Substitutions in a nanobody directed at L-rhamnose mutarotase

The target is L-rhamnose mutarotase from Halobacteria.

Target sequence: MVTEDTDHDRIAMIQHLDPDRVDDYLEAHENVPEAVSEQMRASGVETFELFVEDDLSIGYLEVADFERFTEEYSDNPECEAWEREVGEYKRSGVETDDAEIPTMDHVWSLKDATE

Starting nanobody sequence (numbered sequentially, not by an antibody scheme): DVQLVESGGGLVQAGGSLRVSCAASGRTSSIVAMGWFRQAPGKEREFVAAINVVFYNTYYADSVKGRFTISRDSAKNTVYLQMNSLKPEDTAVYYCAANTNAYLLYSLSASNYDYWGQGTQVTVSS

Co-folded model of the target and the binder:
């Protein structure tokens, strides 16, 4: 029996930071609690990268099942505590007319181009 | 399924404060965001505030920014809307809503919320 490689969900997210709190956000990520990274791995996350420029944070992750990840992650009290802390560094008061924050569309992959 | 029950509405004087609550029950682990909408008589339902329960981003309509605060008590699966400096224009039925689509971290559009509460009346007298 041939086992196929498991495709992961490839998720990109934009997070808007409070311009006055960007340094706090960066400092917090110097010491992400081990319990948080342990939960991510347990929930099937293989890659989670954060990129920051000015007040914009972009997260890219590869995960076996994004829906399962969000459920298990949000159900962990240590992850909740972490996210509450870093959430205070994020912008609030987004304009009502056009603000939805979906995950971003994945449009192309070099990995997929060789198939 | 998810059930949402609002409470805490009432009559308050202009300039006063009031806190409304929304308790979620059922399959609450699927909730990604919770929000508050309001509807005054003869007007369309409008967005008030939302909180993402995975990443804890918060969002407020311009008309309430600085006066209203959304928060969550995860142990009780309850979301609160603390309303300060209330104005007669804040008079409305306040509805709690929940979004269970993991790929939409929050939304200002009522159509993207899967579950709704029955509403709680807030009346601000001048």
């Amino acid at each position: 029996m041939v086992t196929e490689d498991t495709d992961h969900d490839r998720i990109a997210m934009i997070q808007h930071l409070d311009p006055d709190r960007v340094d706090d956000y960066l400092e917090a990520h110097e010491n992400v609690p081990e319990a948080v990274s342990e939960q991510m791995r347990a929930s099937g996350v293989e890659t989670f990268e954060l990129f920051v420029e000015d007040d914009l944070s972009i997260g890219y992750l590869e995960v076996a099942d994004f829906e399962r990840f969000t459920e298990e992650y949000s159900d962990n009290p240590e992850c909740e505590a972490w996210e509450r802390e870093v959430g205070e560094y994020k912008r609030s008061g987004v304009e009502t007319d056009d603000a939805e924050i979906p995950t971003m569309d994945h449009v192309w992959s070099l990995k997929d181009a060789t198939e | 399924d998810v059930q949402l029950v609002e409470s805490g509405g009432g009559l308050v004087q202009a300039g006063g404060s009031l806190r409304v609550s929304c308790a979620a029950s059922g399959r609450t682990s699927s909730i990604v965001a919770m929000g508050w909408f309001r509807q005054a008589p003869g007007k369309e339902r409008e967005f008030v505030a939302a909180i993402n329960v995975v990443f804890y981003n918060t969002y407020y309509a311009d008309s309430v920014k600085g006066r209203f605060t959304i928060s969550r008590d995860s142990a009780k699966n309850t979301v609160y809307l603390q309303m300060n400096s209330l104005k007669p224009e804040d008079t409305a039925v306040y509805y709690c809503a929940a979004n269970t689509n993991a790929y939409l971290l929050y939304s200002l559009s009522a159509s993207n919320y899967d579950y709704w509460g029955q509403g709680t009346q807030v009346t601000v007298s001048s």

All structures and outcomes described here are computed predictions, and none is an experimental measurement.

Round 1. Carrying Leu108Val in the binder's CDR3, the modelled complex appears about as stable as that of the starting design. Leucine rests against target Thr96 and Ala99 and shares a main-chain hydrogen bond with Ala99. The shorter valine keeps the Ala99 interactions but loses Thr96, and binder Tyr106 no longer packs against target Glu100. The lost packing seems to matter little, and the starting design is retained.

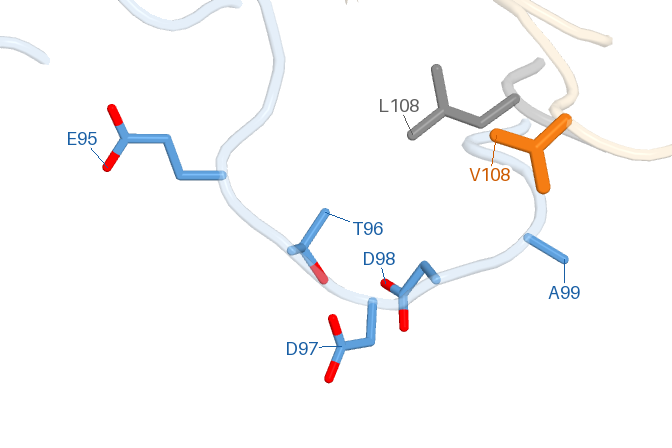
Leu108Val near target Thr96 and Ala99, with the old side chain in gray, the new one in orange and target residues in blue. In every panel, a dashed line is a polar contact in that particular model; the discussion ignores those that don't recur across predictions.

Round 2. With Tyr56Met + Ser107Gly, the binder is predicted to be looser than the best design so far. In CDR2, Tyr56 lies against the target helix bearing Glu80, Glu83 and Arg84, and hydrogen-bonds to Glu80 and Arg84. Methionine keeps only the packing against Glu83 and Arg84, and binder Ser74 also loses its bond to Glu80. CDR3 position 107 is peripheral with either residue, so the loss of tyrosine is the likelier cause, although the substitutions are not tested separately.

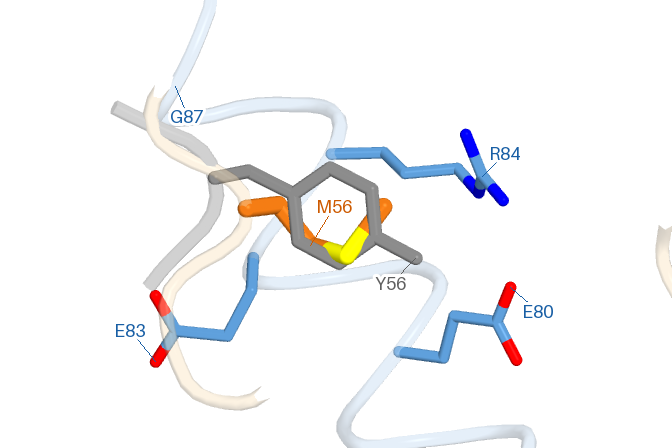
Tyr56Met beside target Glu80, Glu83, Arg84 and Gly87.

Round 3. Predicted binding with Ser29Gly + Val54Ala worsens sharply. CDR1 Ser29 only grazes target Glu71 and Ser74, while CDR2 Val54 lightly touches target Thr70, Tyr73, Ser74 and Glu83. The smaller residues keep part of this marginal contact. Elsewhere, CDR3 loses some packing against target Glu100 and Ile101, while other contacts form. These modest changes do not readily explain so large a decline.

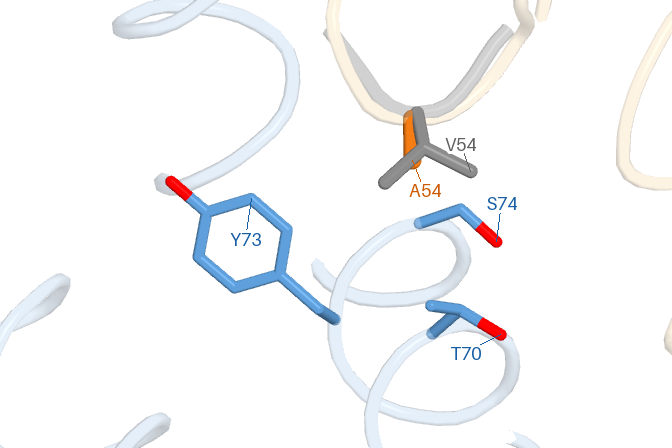
Val54Ala with target Thr70, Tyr73 and Ser74.

Round 4. In the Thr58Ser variant, the computed interaction with the target is essentially preserved. Either residue at this CDR2 position only brushes the target loop from Arg91 to Gly93, suggesting that the threonine methyl group contributes little. Binder Tyr59 loses its packing against target Val94, and binder Asp62 approaches the like-charged target Glu95, with no evident net cost. The substitution is not carried forward.

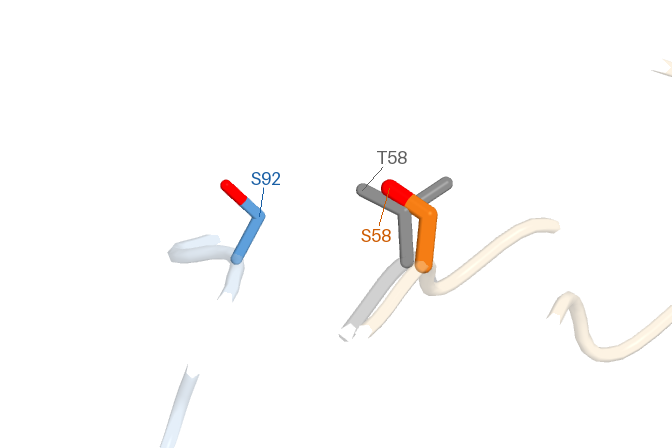
Thr58Ser next to target Ser92.

Round 5. Carrying Phe55His, the modelled complex appears far less stable than that of the best design so far. CDR2 Phe55 sets its ring against target Met13, and its backbone hydrogen-bonds to target Lys90. The variant cannot be placed reliably on the target, so its contacts are unknown. Histidine is also aromatic, but its smaller, more polar ring is plausibly a poor partner for methionine.

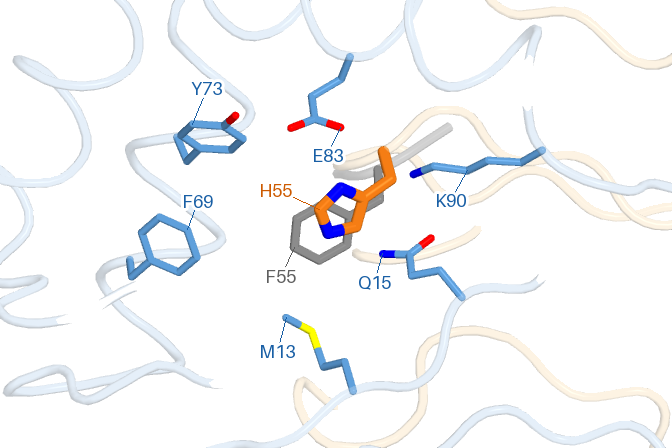
Phe55His, overlaid on the earlier design's pose, with target Met13, Gln15, Phe69, Tyr73 and Lys90.

Round 6. With Ala102Asn + Tyr106Trp, both in CDR3, the binder is expected to be looser than the best design so far. Asn102 keeps alanine's contact with target Phe66 and Glu67 and adds a hydrogen bond to target Thr70. Trp106 lies against target Val94 and Ile101, but lacks tyrosine's Glu100 contact and main-chain bond to Ile101. Binder Tyr56 also loses its hydrogen bond to target Arg84. The bulky indole may disturb backbone pairing with the target strand, though neither substitution is isolated.

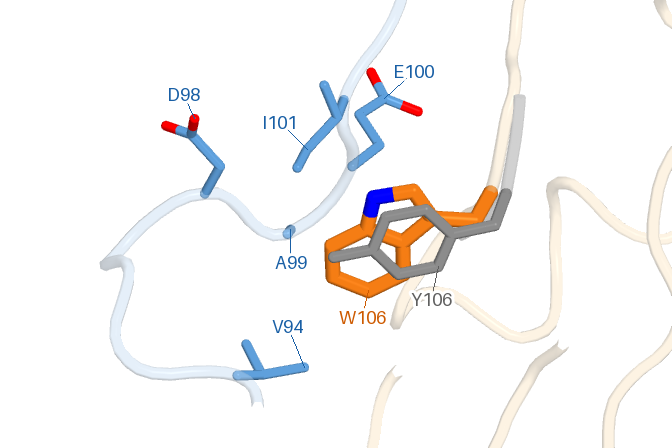
Tyr106Trp among target Val94, Glu100 and Ile101.

Round 7. Computed binding with Phe55Asp worsens greatly. Aspartate loses both the packing against target Met13 and the backbone bond to Lys90, making only glancing contact with target Gln15, Glu83 and Lys90. Binder Asn57 also gives up its hydrogen bond to Gln15. This single substitution suggests that the site needs nonpolar bulk, and that a carboxylate near Glu83 may carry a further penalty.

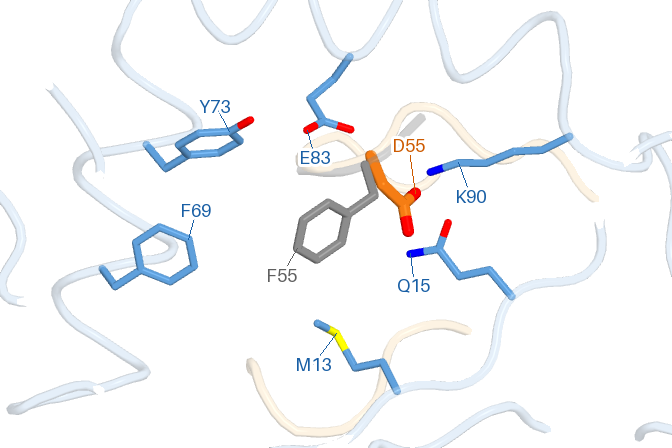
Phe55Asp with target Met13, Gln15, Glu83 and Lys90.

Round 8. In the Phe55Leu + Leu104Pro variant, the predicted interaction is severely weakened. The original Phe55 contacts target Met13, and CDR3 Leu104 covers target Glu100 and Pro102. No dependable arrangement emerges for the variant. Leucine may fail to replace a flat ring, and proline may distort the CDR3 backbone, but the two effects cannot be separated.

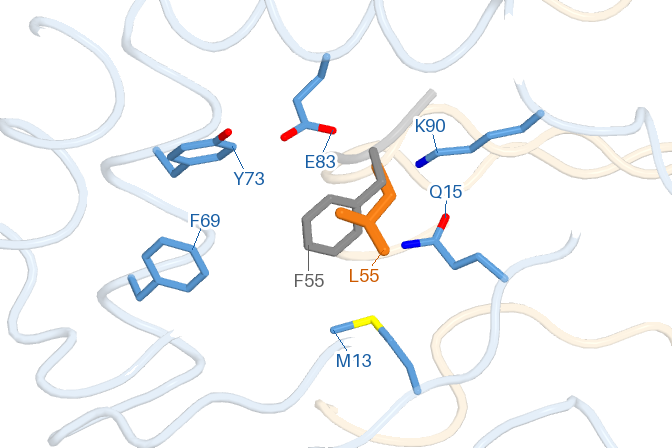
Phe55Leu with target Met13, Phe69, Tyr73 and Lys90.

Round 9. Carrying Arg27Thr + Tyr103Ile, the modelled complex appears less stable than that of the best design so far. CDR1 loses its salt bridge to target Glu71. In CDR3, Tyr103 hydrogen-bonds to target Asp9, packs against Ile11, Phe66 and Glu67, and pairs its main chain with target Thr103. Isoleucine retains only a backbone bond to Thr103, and binder Leu105 and Tyr106 lose their main-chain bonds to target Ile101. A β-branched residue may unsettle this stretch, although the missing salt bridge could also contribute.

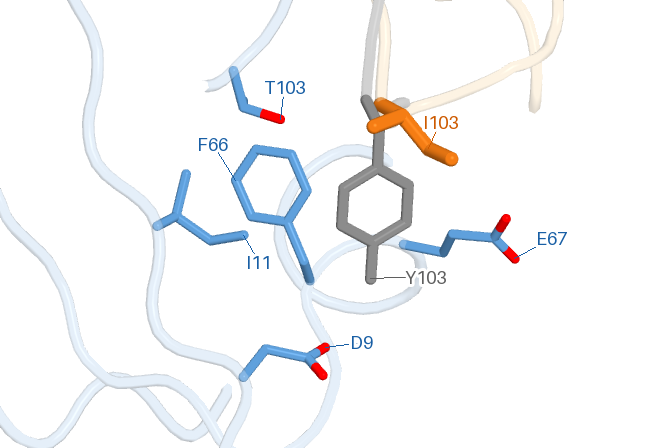
Tyr103Ile among target Asp9, Ile11, Phe66, Glu67 and Thr103.

Round 10. With Thr58Leu + Tyr103Arg, the binder is predicted to be tighter than the best design so far, and both substitutions are carried forward. Arg103 forms salt bridges with target Asp9 and Glu67 while keeping the packing against Ile11 and Phe66 and the main-chain pairing with target Thr103. Arginine suits such a site because its aliphatic stem can cover nonpolar surface while its charged tip reaches the acids. Leu58, like threonine, only skims target Arg91 to Gly93. The contacts point to arginine as the source of the gain, but a contribution from leucine is not excluded.

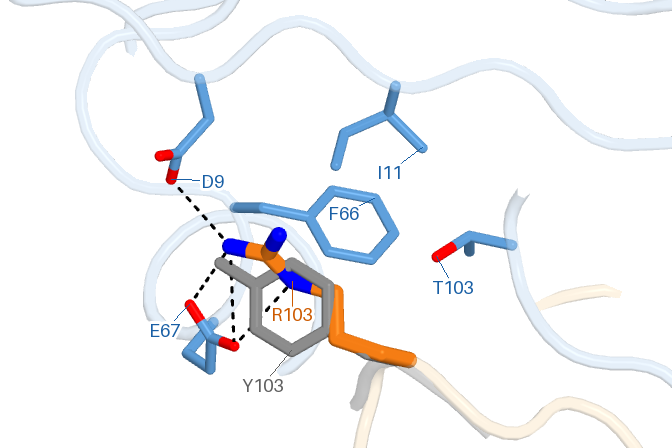
Tyr103Arg among target Asp9, Ile11, Phe66, Glu67 and Thr103.

Round 11. Predicted binding with Arg103Ile worsens relative to the round 10 design. The salt bridges to target Asp9 and Glu67 disappear, along with the packing against Ile11 and Phe66. As in round 9, binder Leu105 loses its main-chain bond to target Ile101, and new CDR3 packing against target Pro102 and Thr103 does not compensate. Here the decline can be assigned to binder position 103 alone.

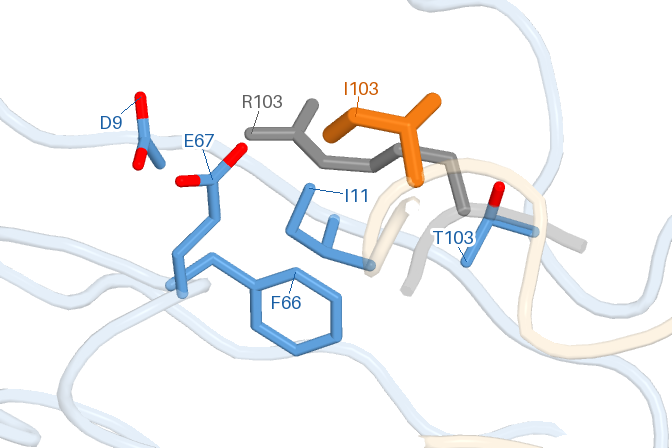
Arg103Ile with target Asp9, Ile11, Phe66 and Glu67.

Round 12. In the Val53Ala + Phe55Pro variant, the modelled interaction is greatly weakened. CDR2 position 53 scarcely meets the target with either residue. Pro55 touches target Gln15 instead of Met13 and lacks the backbone bond to Lys90. Its neighbors rearrange, with binder Val54 moving from target Thr70 to Tyr73 and Ser74, and binder Tyr56 parting from target Glu80. Losing the ring and constraining the backbone probably both matter, though Val53Ala may share responsibility.

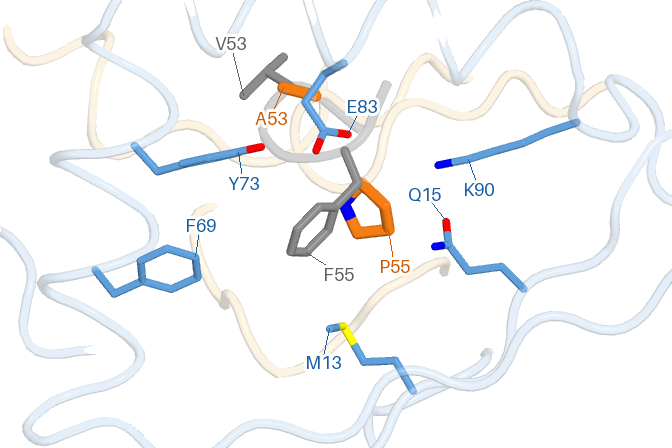
Val53Ala + Phe55Pro near target Met13, Gln15, Tyr73 and Glu83.

Round 13. Carrying Leu58Ser + Ser107Trp, the computed complex appears less stable than that of the best design so far. Position 58 stays at the fringe of the target loop around Ser92. Ser107 lightly touches target Ala99 and Glu100, whereas tryptophan finds no lasting contact. Binder Leu104 loses its packing against target Glu100 and Pro102, and binder Leu105 its main-chain bond to Ile101. These losses suggest that tryptophan displaces CDR3, but removing Leu58 may also have a cost.

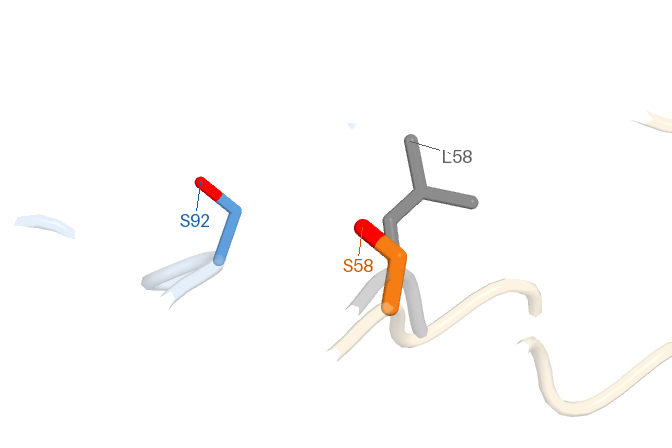
Leu58Ser next to target Ser92.

Round 14. With Tyr106Phe, the binder is expected to be tighter than the best design so far, and the substitution is kept. Phenylalanine retains the packing against target Val94 and Ile101 and the main-chain bond to Ile101, giving up the Glu100 contact. Binder framework residue Tyr60 gains a main-chain bond to target Ser92. A ring without the hydroxyl may settle more easily against these aliphatic side chains, without the extra bulk of the tryptophan in round 6.

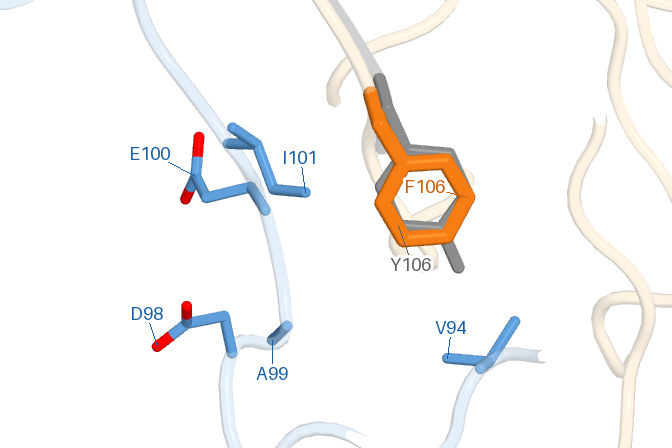
Tyr106Phe among target Val94, Glu100 and Ile101.

Round 15. Modelled binding with Phe55Val + Tyr56Trp worsens sharply relative to the round 14 design. Val55 keeps the backbone bond to target Lys90 but no longer packs against Met13. Trp56 still covers target Glu80, Glu83 and Arg84, but without tyrosine's hydrogen bond to Arg84. The bond between binder Tyr60 and target Ser92 is also lost. The result agrees with the other replacements of Phe55, although tryptophan may add to the decline.

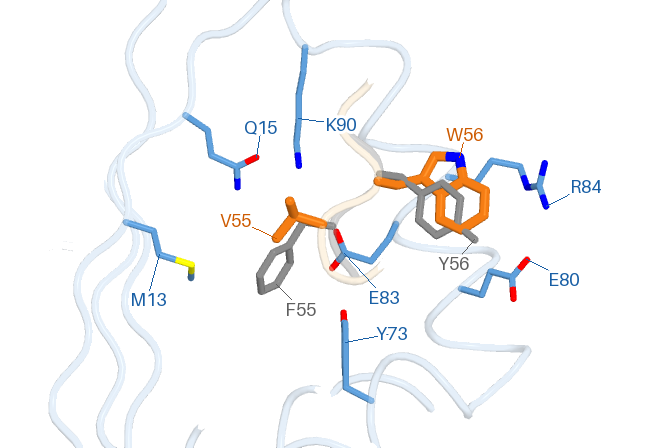
Phe55Val + Tyr56Trp near target Met13, Glu80, Glu83, Arg84 and Lys90.

Round 16. In the Arg103Gly variant, the predicted interaction is severely weakened. Glycine maintains main-chain pairing with target Thr103, but cannot form salt bridges with Asp9 and Glu67 and no longer covers Ile11 and Phe66. Binder Tyr60 again loses its bond to target Ser92. Backbone pairing alone therefore seems insufficient at this position.

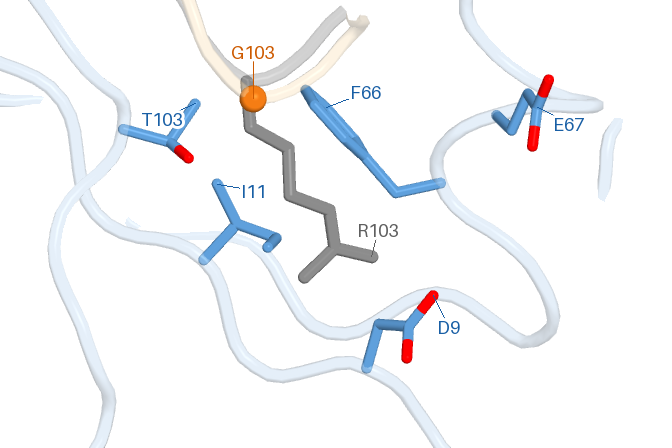
Arg103Gly with target Asp9, Ile11, Phe66, Glu67 and Thr103.

The best design overall is that of round 14, carrying Thr58Leu + Tyr103Arg + Tyr106Phe. It is predicted to bind far better than the starting nanobody, and its interface is modelled with confidence.

Final sequence: DVQLVESGGGLVQAGGSLRVSCAASGRTSSIVAMGWFRQAPGKEREFVAAINVVFYNLYYADSVKGRFTISRDSAKNTVYLQMNSLKPEDTAVYYCAANTNARLLFSLSASNYDYWGQGTQVTVSS

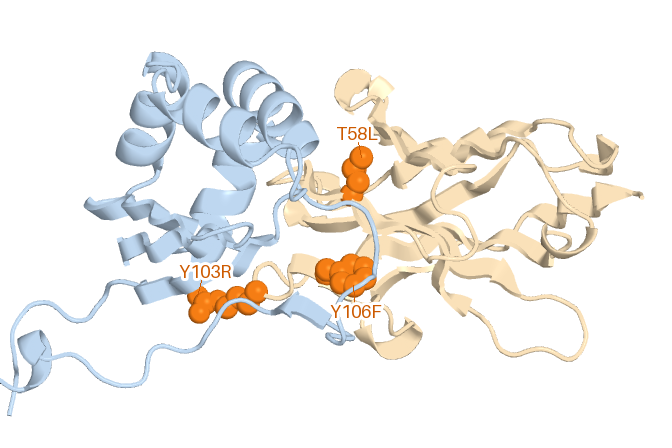
The final complex, with the target in pale blue, the binder in pale orange and the side chains that differ from the start as orange spheres.

The predictions favor a binder that holds this target through CDR2 and CDR3 together. In CDR2 they favor phenylalanine at position 55 against target Met13, since every variant replacing it fares far worse, with histidine and aspartate each tested alone. Tyrosine at position 56 appears suited to both packing and hydrogen bonding around target Arg84, though that evidence comes from paired substitutions.

In CDR3 the predictions favor a long, positively charged side chain at position 103, where arginine crosses target Ile11 and Phe66 to reach Asp9 and Glu67; isoleucine and glycine are disfavored. At position 106 they favor a plain phenyl ring against target Val94 and Ile101. Binder Leu104 and Leu105 add nonpolar packing, while the CDR3 main chain pairs with target Ala99, Ile101 and Thr103.

Conservative substitutions at binder positions 58 and 108 appear tolerated. On the less certain evidence of paired substitutions, the predictions disfavor proline at 104, tryptophan at 106 or 107, and shrinking positions 29 and 54 together.